# Editing an antibody Fv against a cyprinid Ig-like domain

The target was an Ig-like domain-containing protein from Cyprinidae: MNRFICVFAVFINKVCLQVTVEGVIGGSVVLPCSSTEHHVKLHDTDVHWRHNGSNIVFDIIKGEDSLVLQDSEYKNRAESFPPEYLRRNFSIKLNNLQHIHAGKYICHITPSYEQKTVLLIINGV

The starting binder was an antibody Fv: VH: EVQLLESGGDLIQPGGSLRLSCAASGVLSDEYYLSWVRQAPGKGLEWVSIIWFTGITYYADSVKGRFTISRDNSKNTLYLQMHSLRAEDTAVYYCARDKGRLGMDVWGKGTTVTVSS VL: DIVMTQSPSFLSASVGDRVTITCRASQGISKYLAWYQQKPGKAPKLLIQAASTLQSGVPSRFSGSGSGTEFTLTISSLQPEDFATYYCQQNYMFPLTFGQGTKVEIK

Computed backbone of the complex, before any changes:
């Protein structure tokens, strides 16, 4: 079950940079990340997905998937949507969720100085 | 309260190498970046490099390939390794906590690098 | 690169004056502009984030406005401690860039 919650930005008058997504053990979720800077060319764009600080989930380098540095925990677990890149949607899907996959995911988009934070809560045991 | 303190500035000959350090106290958030910003004598501010808590880095074109930014999260310390130094690298180097699109809200006192024959 | 151009580069004013500094971006940067104050021999100090939001502890005589390509910093009644150099900075895109600075001096 995927829900998007923008909680803290409303109460502290900040730009909404964090959403909460809920998943279940063994299930899948989509972690959202989109850029509003549509004038930046895809070939100039890098995207870095990280989990709980420095764990490397998925990289997109100059608009192309790059798994060279991917943490082994996410190998064959993190899935991209390359057709969506043209709409500057860099969301990823995480499959076969376990408790260790809960926590903070950060999508860093360059050269636009953008960062999207997703808190993944895994329910049900 | 967050405080930043730079060190390692020195007088060095062109082509030399130098490593700057920035010790942070009270920096507890994983949602910040750390930047180096420099200011040549009598000149304005120039952004040099940034490193995010996750290790992602970016560099100004003037220093790419010569400077390497890094951080040691266990020591709460930022580094700038400089190689192939040139006269135009002469500046006061500031370490700053960068909150992204919210600006650089904490600055160190700066450390002076002079590159001269 | 986004070029930030401040106007004026140099400003002479008296205590009590209203001071306005402009900053222009070479392309749209939305509201992602910061203002800094720097006194001689000191590090810069963040005054304003996101074009118009004052930092905690900054006197209310400072205000910022603008979006897109044109921004202003206003000091409503200049005080002796406000004589400094002021920098704008875009934090919209890499590389991050500063304006050339505006030095505010005693007339």
């Amino acid at each position: 079950m995927n829900r998007f919650i923008c909680v803290f930005a409303v109460f502290i008058n900040k730009v909404c940079l964090q959403v909460t997504v809920e998943g279940v053990i063994g299930g899948s979720v989509v972690l959202p990340c989109s850029s509003t800077e549509h004038h930046v060319k895809l070939h100039d764009t890098d995207v870095h997905w990280r989990h709980n600080g420095s764990n490397i989930v998925f990289d997109i380098i100059k608009g192309e998937d790059s798994l060279v540095l991917q943490d082994s925990e996410y190998k064959n677990r993190a899935e991209s949507f390359p057709p969506e890149y043209l709409r500057r949607n860099f969301s990823i899907k995480l499959n076969n969720l376990q408790h260790i996959h809960a926590g903070k995911y950060i999508c860093h988009i360059t050269p636009s100085y953008e960062q999207k934070t997703v808190l993944l809560i895994i329910n049900g045991v | 309260e967050v405080q930043l303190l730079e060190s390692g500035g020195d007088l060095i000959q062109p082509g030399g190498s130098l490593r700057l350090s920035c010790a942070a106290s009270g920096v507890l958030s994983d949602e910040y970046y750390l930047s180096w910003v420099r200011q040549a004598p009598g000149k304005g501010l120039e952004w040099v490099s940034i490193i995010w808590f996750t290790g992602i880095t970016y560099y100004a074109d003037s220093v790419k390939g010569r400077f390497t930014i890094s951080r040691d999260n266990s020591k709460n310390t930022l580094y700038l390794q400089m190689h192939s130094l040139r006269a135009e690298d002469t500046a006061v180097y500031y370490c700053a906590r960068d909150k992204g699109r919210l600006g650089m809200d904490v600055w160190g006192k700066g450390t002076t690098v002079t590159v001269s024959s | 690169d986004i070029v930030m151009t401040q106007s004026p580069s140099f400003l002479s004013a008296s205590v009590g004056d209203r001071v306005t500094i402009t900053c222009r971006a070479s392309q749209g940067i939305s509201k992602y502009l910061a203002w800094y104050q720097q006194k001689p021999g000191k590090a810069p100090k963040l005054l304003i984030q996101a074009a118009s939001t004052l930092q905690s502890g900054v006197p209310s005589r400072f205000s910022g406005s603008g979006s897109g390509t044109e921004f202003t910093l206003t000091i409503s009644s200049l005080q002796p401690e406000d004589f400094a150099t002021y920098y704008c900075q875009q934090n919209y895109m890499f590389p991050l860039t500063f304006g050339q600075g505006t030095k505010v001096e005693i007339k």

The site combined strand residues, including H48, R50, K104, H108 and Q115, with loop residues E37, H39, V40 and P111 through Y113. Binder residues carry H: (heavy) or L: (light) and are numbered sequentially along each chain; target residues have no prefix. All structures and binding outcomes were computed, and none was tested experimentally. Each round was compared with the parent sequence, the best design up to that point.

## Round 1: L:Y92M

In CDR-L3, L:Y92 lay against E37 and H39, hydrogen-bonded to E37, and paired backbone to backbone with Y113. With methionine there, predicted affinity rose, and the edit was kept. L:M92 preserved the packing and backbone bond, while H:D98 gained packing against Y113 and H:R101 against E37. The tyrosine's bond to E37 seemed dispensable, and a flexible side chain may have let the neighbors settle closer.

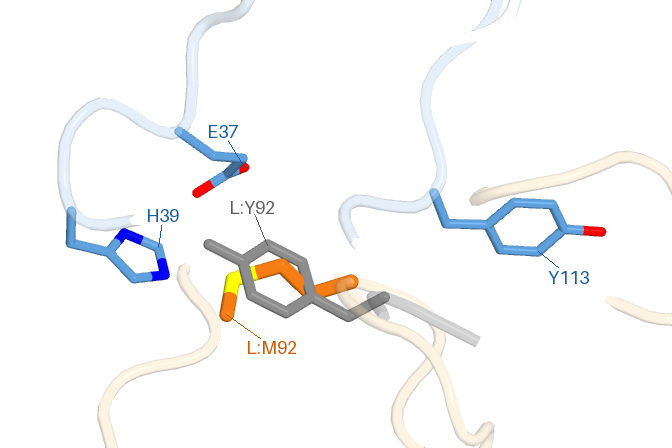
L:Y92M beside E37, H39 and Y113, with the old side chain gray, the new one orange and target residues blue. These views use one predicted model apiece and draw its polar contacts as dashes; the text follows the consensus of the predictions, so the two can differ.

## Round 2: H:I56K

H:I56, in CDR-H2, rested on H48. According to the prediction, lysine made the binder far worse at holding the target, and the parent sequence stood. No reliable pose emerged. A positive charge near H48 and R50 was plausibly a poor substitute for a branched hydrocarbon.

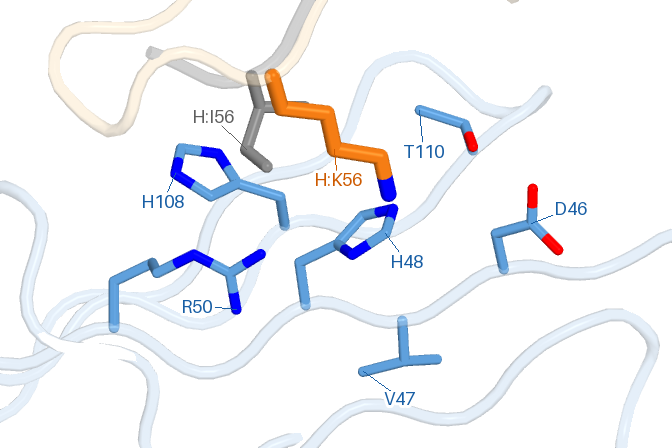
H:I56K laid onto the earlier design's pose, near H48, R50, H108 and T110.

## Round 3: H:I56N + H:G100S

The same isoleucine on H48 became asparagine, while H:G100 of CDR-H3, which grazed Y113, became serine. The predicted effect on binding was strongly negative, and both edits were dropped. The binder again could not be placed with confidence. Losing nonpolar packing at H:56 would fit the lysine result, though the serine could have contributed.

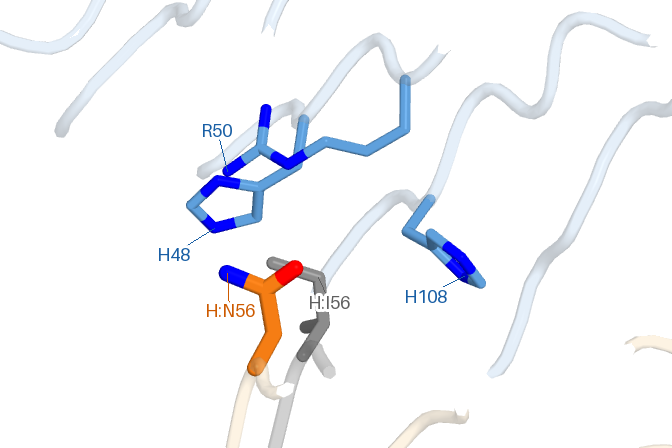
H:I56N with H48, R50 and H108.

## Round 4: H:R101S

H:R101, in CDR-H3, formed a salt bridge with E37, hydrogen-bonded to the Y113 backbone, and lay along E37, Y113 and E114. With serine, the binder was expected to bind much less strongly, so arginine stayed. H:S101 made no lasting contact, and L:M93 lost V40. Serine presumably lacked both the reach and the charge to link the two target loops.

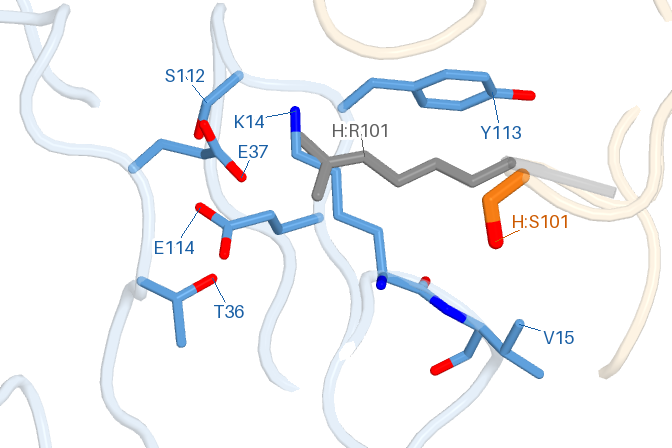
H:R101S with target residues including E37, S112, Y113 and E114.

## Round 5: H:I56V + H:L102N

H:I56 packed against H48, whereas H:L102 in CDR-H3 had no consistent target contact. With both edits, modelled affinity rose, and the pair entered the parent sequence. H:V56 touched H48, R50 and H108; H:N102 remained out of contact, and H:R101 lost its packing on E37. The shorter branched side chain may have nestled better against the strands, but neither edit was tested alone.

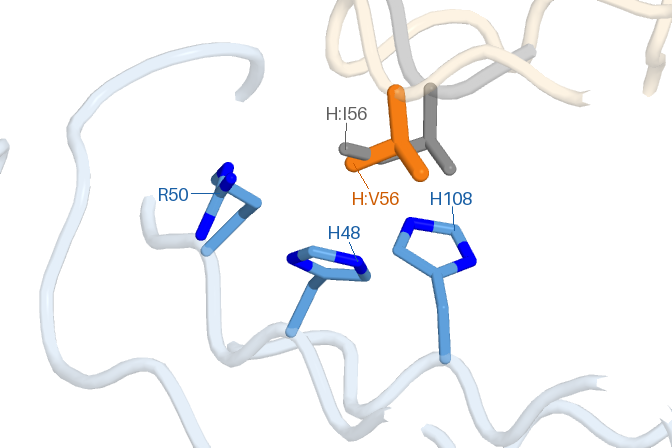
H:I56V with H48, R50 and H108.

## Round 6: H:Y33V

H:Y33, in CDR-H1, packed against Y113 and Q115 and hydrogen-bonded to Q115. The prediction had valine making the binder better at holding the target, and it was carried forward. H:V33 only brushed Y113, while L:M92 picked up packing against H39. The lost contacts did not explain the gain; perhaps removing a bulky ring eased crowding around Y113.

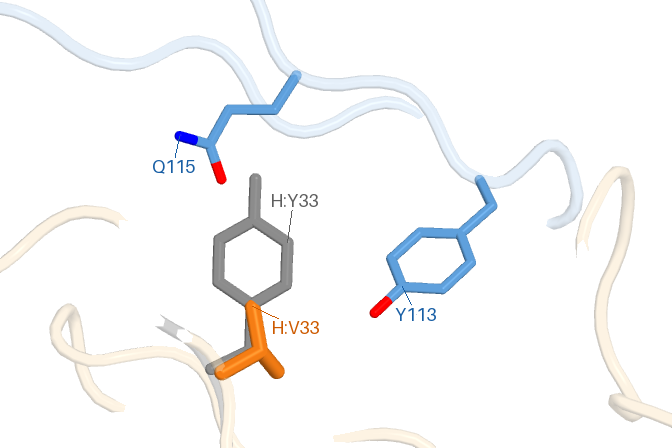
H:Y33V with Y113 and Q115.

## Round 7: H:G100E

H:G100, in only marginal contact with Y113, became glutamate. The computed effect on binding was about neutral, and the parent sequence was unchanged. H:E100 skimmed Y113 and Q115, and L:M93 lost H39. The position apparently had room for a side chain, but the carboxylate found no charged partner.

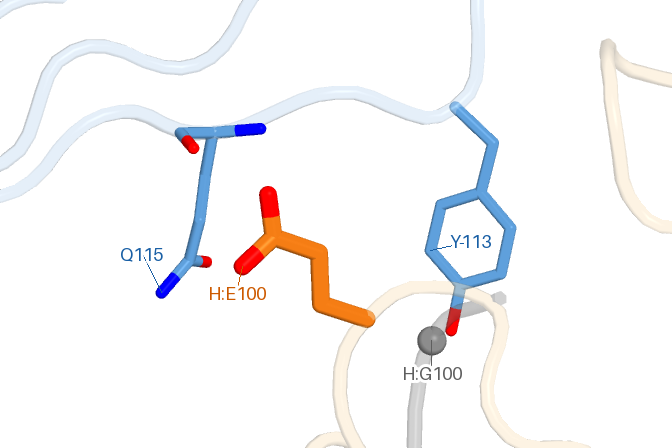
H:G100E with Y113 and Q115.

## Round 8: L:L96F

L:L96, in CDR-L3, sat against Y113. Carrying phenylalanine instead, the binder was predicted to bind much less strongly, and the edit was discarded. L:F96 still met Y113, and H:F53 gained I106, but H:I50 lost Y113, H:W52 its hydrogen bond to H108, and H:D30 its salt bridge to K104. The larger ring probably shifted how the heavy chain sat on the target.

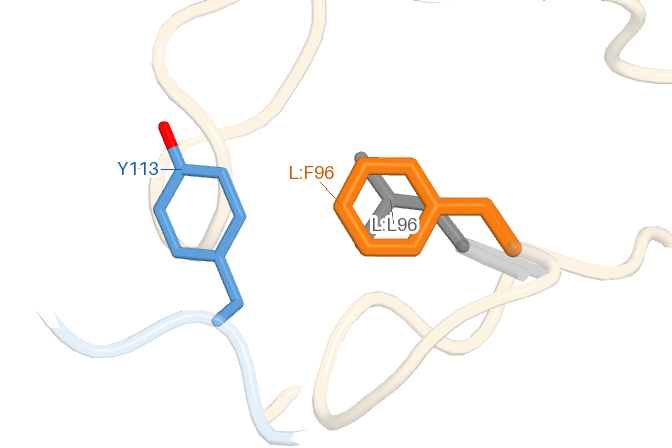
L:L96F with Y113.

## Round 9: L:L96P

The same leucine against Y113 was changed to proline. Predicted affinity fell, though less steeply than with phenylalanine, and leucine stayed. L:P96 also touched Y113, yet the same heavy-chain contacts disappeared, despite new packing on I106, S112 and E114. Since a larger and a smaller residue caused similar losses, leucine's particular shape seemed to matter.

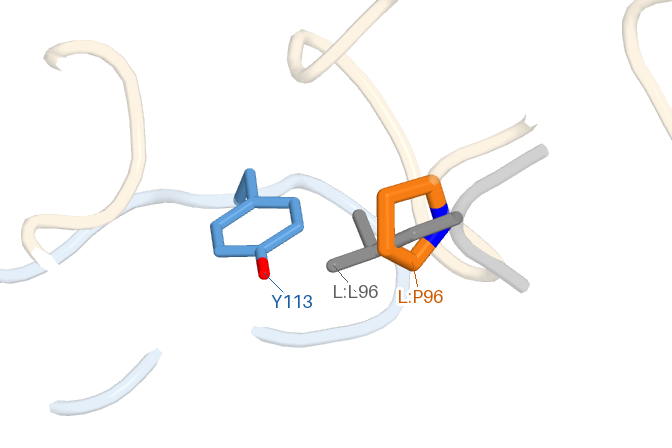
L:L96P with Y113.

## Round 10: H:W52Y + L:Y32T

H:W52, in CDR-H2, packed against H108 and Y113 and hydrogen-bonded to H108 and Q115; L:Y32, in CDR-L1, just reached E37. According to the prediction, the pair left the binder far worse at holding the target, and neither edit was kept. H:Y52 retained the packing without the hydrogen bonds, and L:T32 had no persistent contact. Losing the indole was the likelier cause, although it was not isolated.

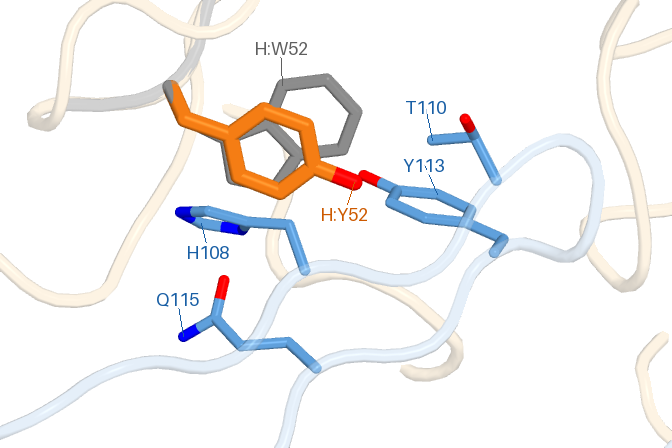
H:W52Y with H108, T110, Y113 and Q115.

## Round 11: L:M93Y

L:M93, in CDR-L3, covered H39, V40 and P111. The effect of tyrosine on predicted binding was roughly neutral, so methionine remained. L:Y93 packed against V40 and S112 instead, and L:M92 lost H39. This loop surface seemed to accept another large side chain, trading some contacts for others.

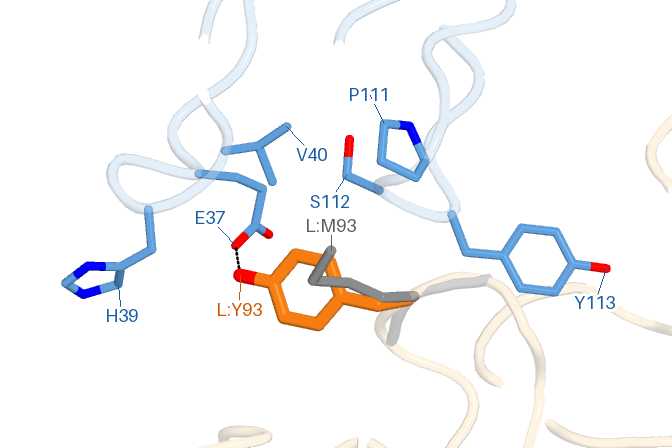
L:M93Y with H39, V40, P111 and S112.

## Round 12: H:V56I + H:G100V

H:V56 contacted H48, R50 and H108, and H:G100 grazed Y113. Edited at both, the binder was expected to bind about as strongly, and the parent sequence stood. H:I56 kept H48 and H108 but not R50, H:V100 packed along Y113, E114 and Q115, and H:Y58 gained P111. Either both edits mattered little or they offset each other, leaving valine's advantage at H:56 unproven.

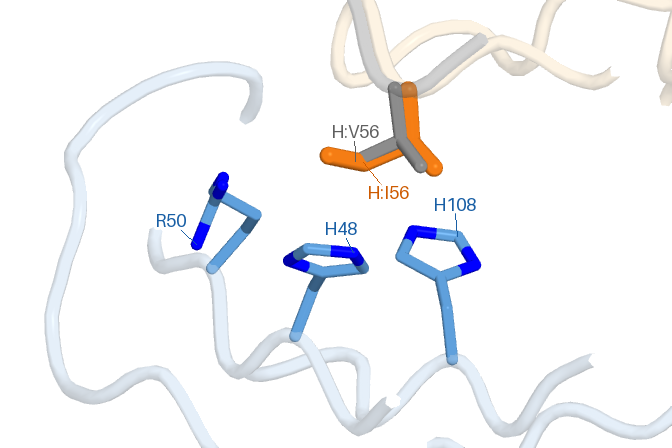
H:V56I with H48, R50 and H108.

## Round 13: L:N91S + L:F94E

In CDR-L3, L:N91 lightly touched Y113, while L:F94 packed against T110, P111 and Y113 and made a backbone hydrogen bond with P111. With these edits, computed affinity fell sharply, and both were dropped. The prediction gave no trustworthy pose. Replacing a well-packed aromatic ring with a carboxylate was the more probable culprit, though the serine's share was unknown.

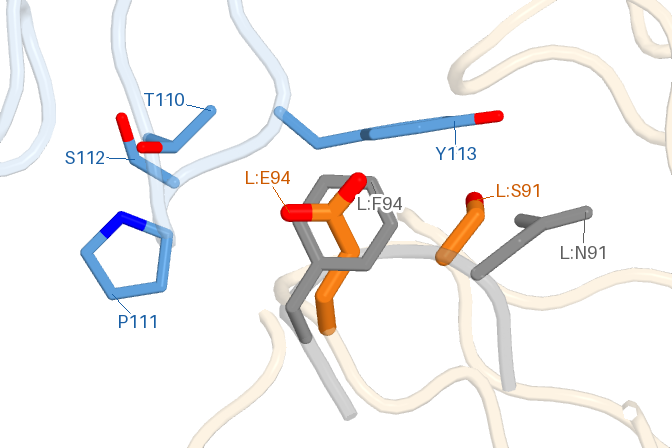
L:N91S + L:F94E with T110, P111, S112 and Y113.

## Round 14: H:G100F

H:G100, at the fringe of Y113, became phenylalanine. In the prediction, this made the binder scarcely better or worse at holding the target, and glycine remained. H:F100 lay against Y113, E114 and Q115; H:Y58 gained P111, and L:M92 lost H39. Together with glutamate and valine, this suggested a permissive edge position where extra contact added little.

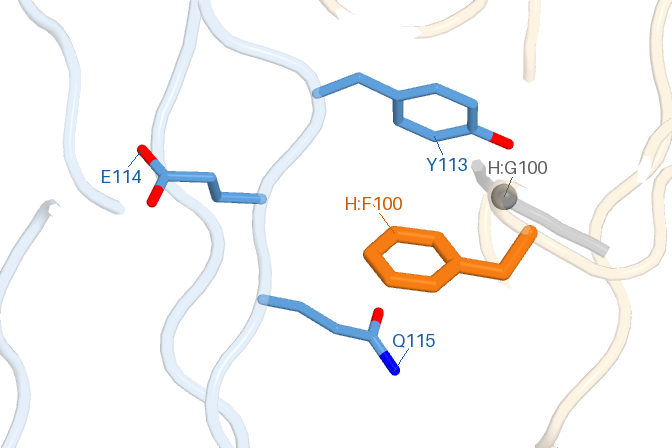
H:G100F with Y113, E114 and Q115.

## Round 15: H:D30W + L:M93L

H:D30, in CDR-H1, formed a salt bridge with K104, and L:M93 rested on H39, V40 and P111. The modelled effect of the pair on binding was strongly negative, and it was set aside. H:W30 found no stable contact, L:L93 packed only against S112, and H:F53 gained I106. Tyrosine's earlier acceptance at L:93 cast suspicion on the lost salt bridge, but leucine, unlike tyrosine, also gave up V40.

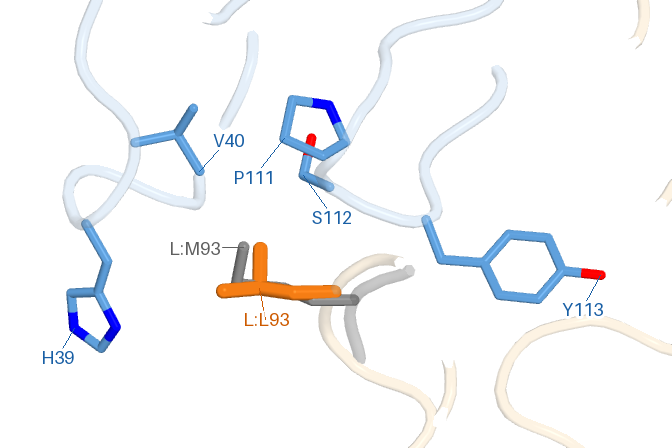
L:M93L with H39, V40, P111 and S112.

## Round 16: H:V33Y + H:D98L

H:V33 brushed Y113, and H:D98 of CDR-H3 both packed against it and hydrogen-bonded to it. With tyrosine and leucine, the binder was predicted to bind far less strongly, and the parent sequence was retained. H:Y33 now packed on and hydrogen-bonded to Y113, which H:L98 hardly reached. H:G100 and H:R101 gained hydrogen bonds to Y113 and S112, respectively, but H:I50 lost Y113, H:W52 its bond to H108, and L:M92 its backbone pairing. The pocket around Y113 appeared rearranged, and either edit could have contributed.

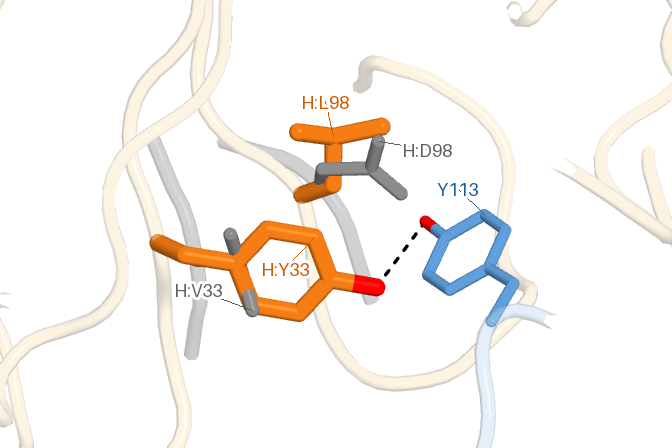
H:V33Y + H:D98L with Y113.

## The final design

The best design came from round 6 and carried L:Y92M, H:I56V, H:L102N and H:Y33V: VH: EVQLLESGGDLIQPGGSLRLSCAASGVLSDEYVLSWVRQAPGKGLEWVSIIWFTGVTYYADSVKGRFTISRDNSKNTLYLQMHSLRAEDTAVYYCARDKGRNGMDVWGKGTTVTVSS VL: DIVMTQSPSFLSASVGDRVTITCRASQGISKYLAWYQQKPGKAPKLLIQAASTLQSGVPSRFSGSGSGTEFTLTISSLQPEDFATYYCQQNMMFPLTFGQGTKVEIK

Its predicted binding was far better than the starting binder's, and its interface was modelled with confidence.

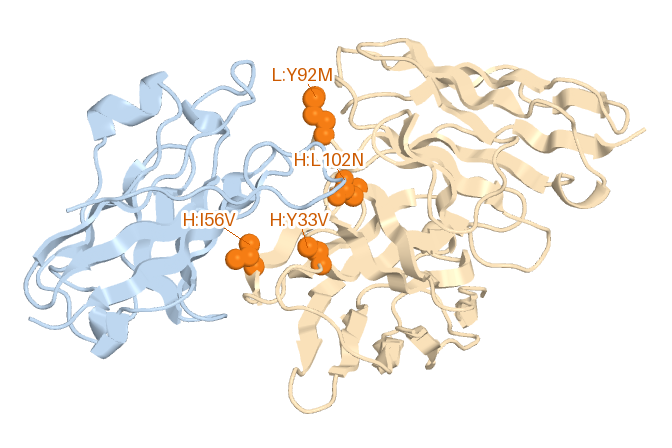
The final complex, target pale blue and binder pale orange, with side chains that differ from the start as orange spheres.

## What the target wanted

Above all, the predictions favored a well-fitted pocket for Y113, built from H:I50, H:W52, H:D98, L:F94 and L:L96. Leucine at L:96 outperformed both phenylalanine and proline, and small H:V33 was preferred to tyrosine. Paired edits suggested, less firmly, keeping tryptophan at H:52, a hydrogen-bonding aspartate at H:98 and an aromatic ring at L:94.

Around that pocket, they favored H:R101 reaching E37 and the Y113 backbone, flexible methionine at L:92, and valine or isoleucine at H:56 against H48 and H108. Acidic H:D30 and H:E31 both paired with K104 in the final model, though neither was tested alone. L:93 accepted methionine or tyrosine, and H:100 took varied side chains without a predicted gain.

The changes to avoid, on these predictions, were lysine and probably other polar residues at H:56, shortening H:R101, removing the acid at H:30, and adding bulk or charge to the lining of the Y113 pocket.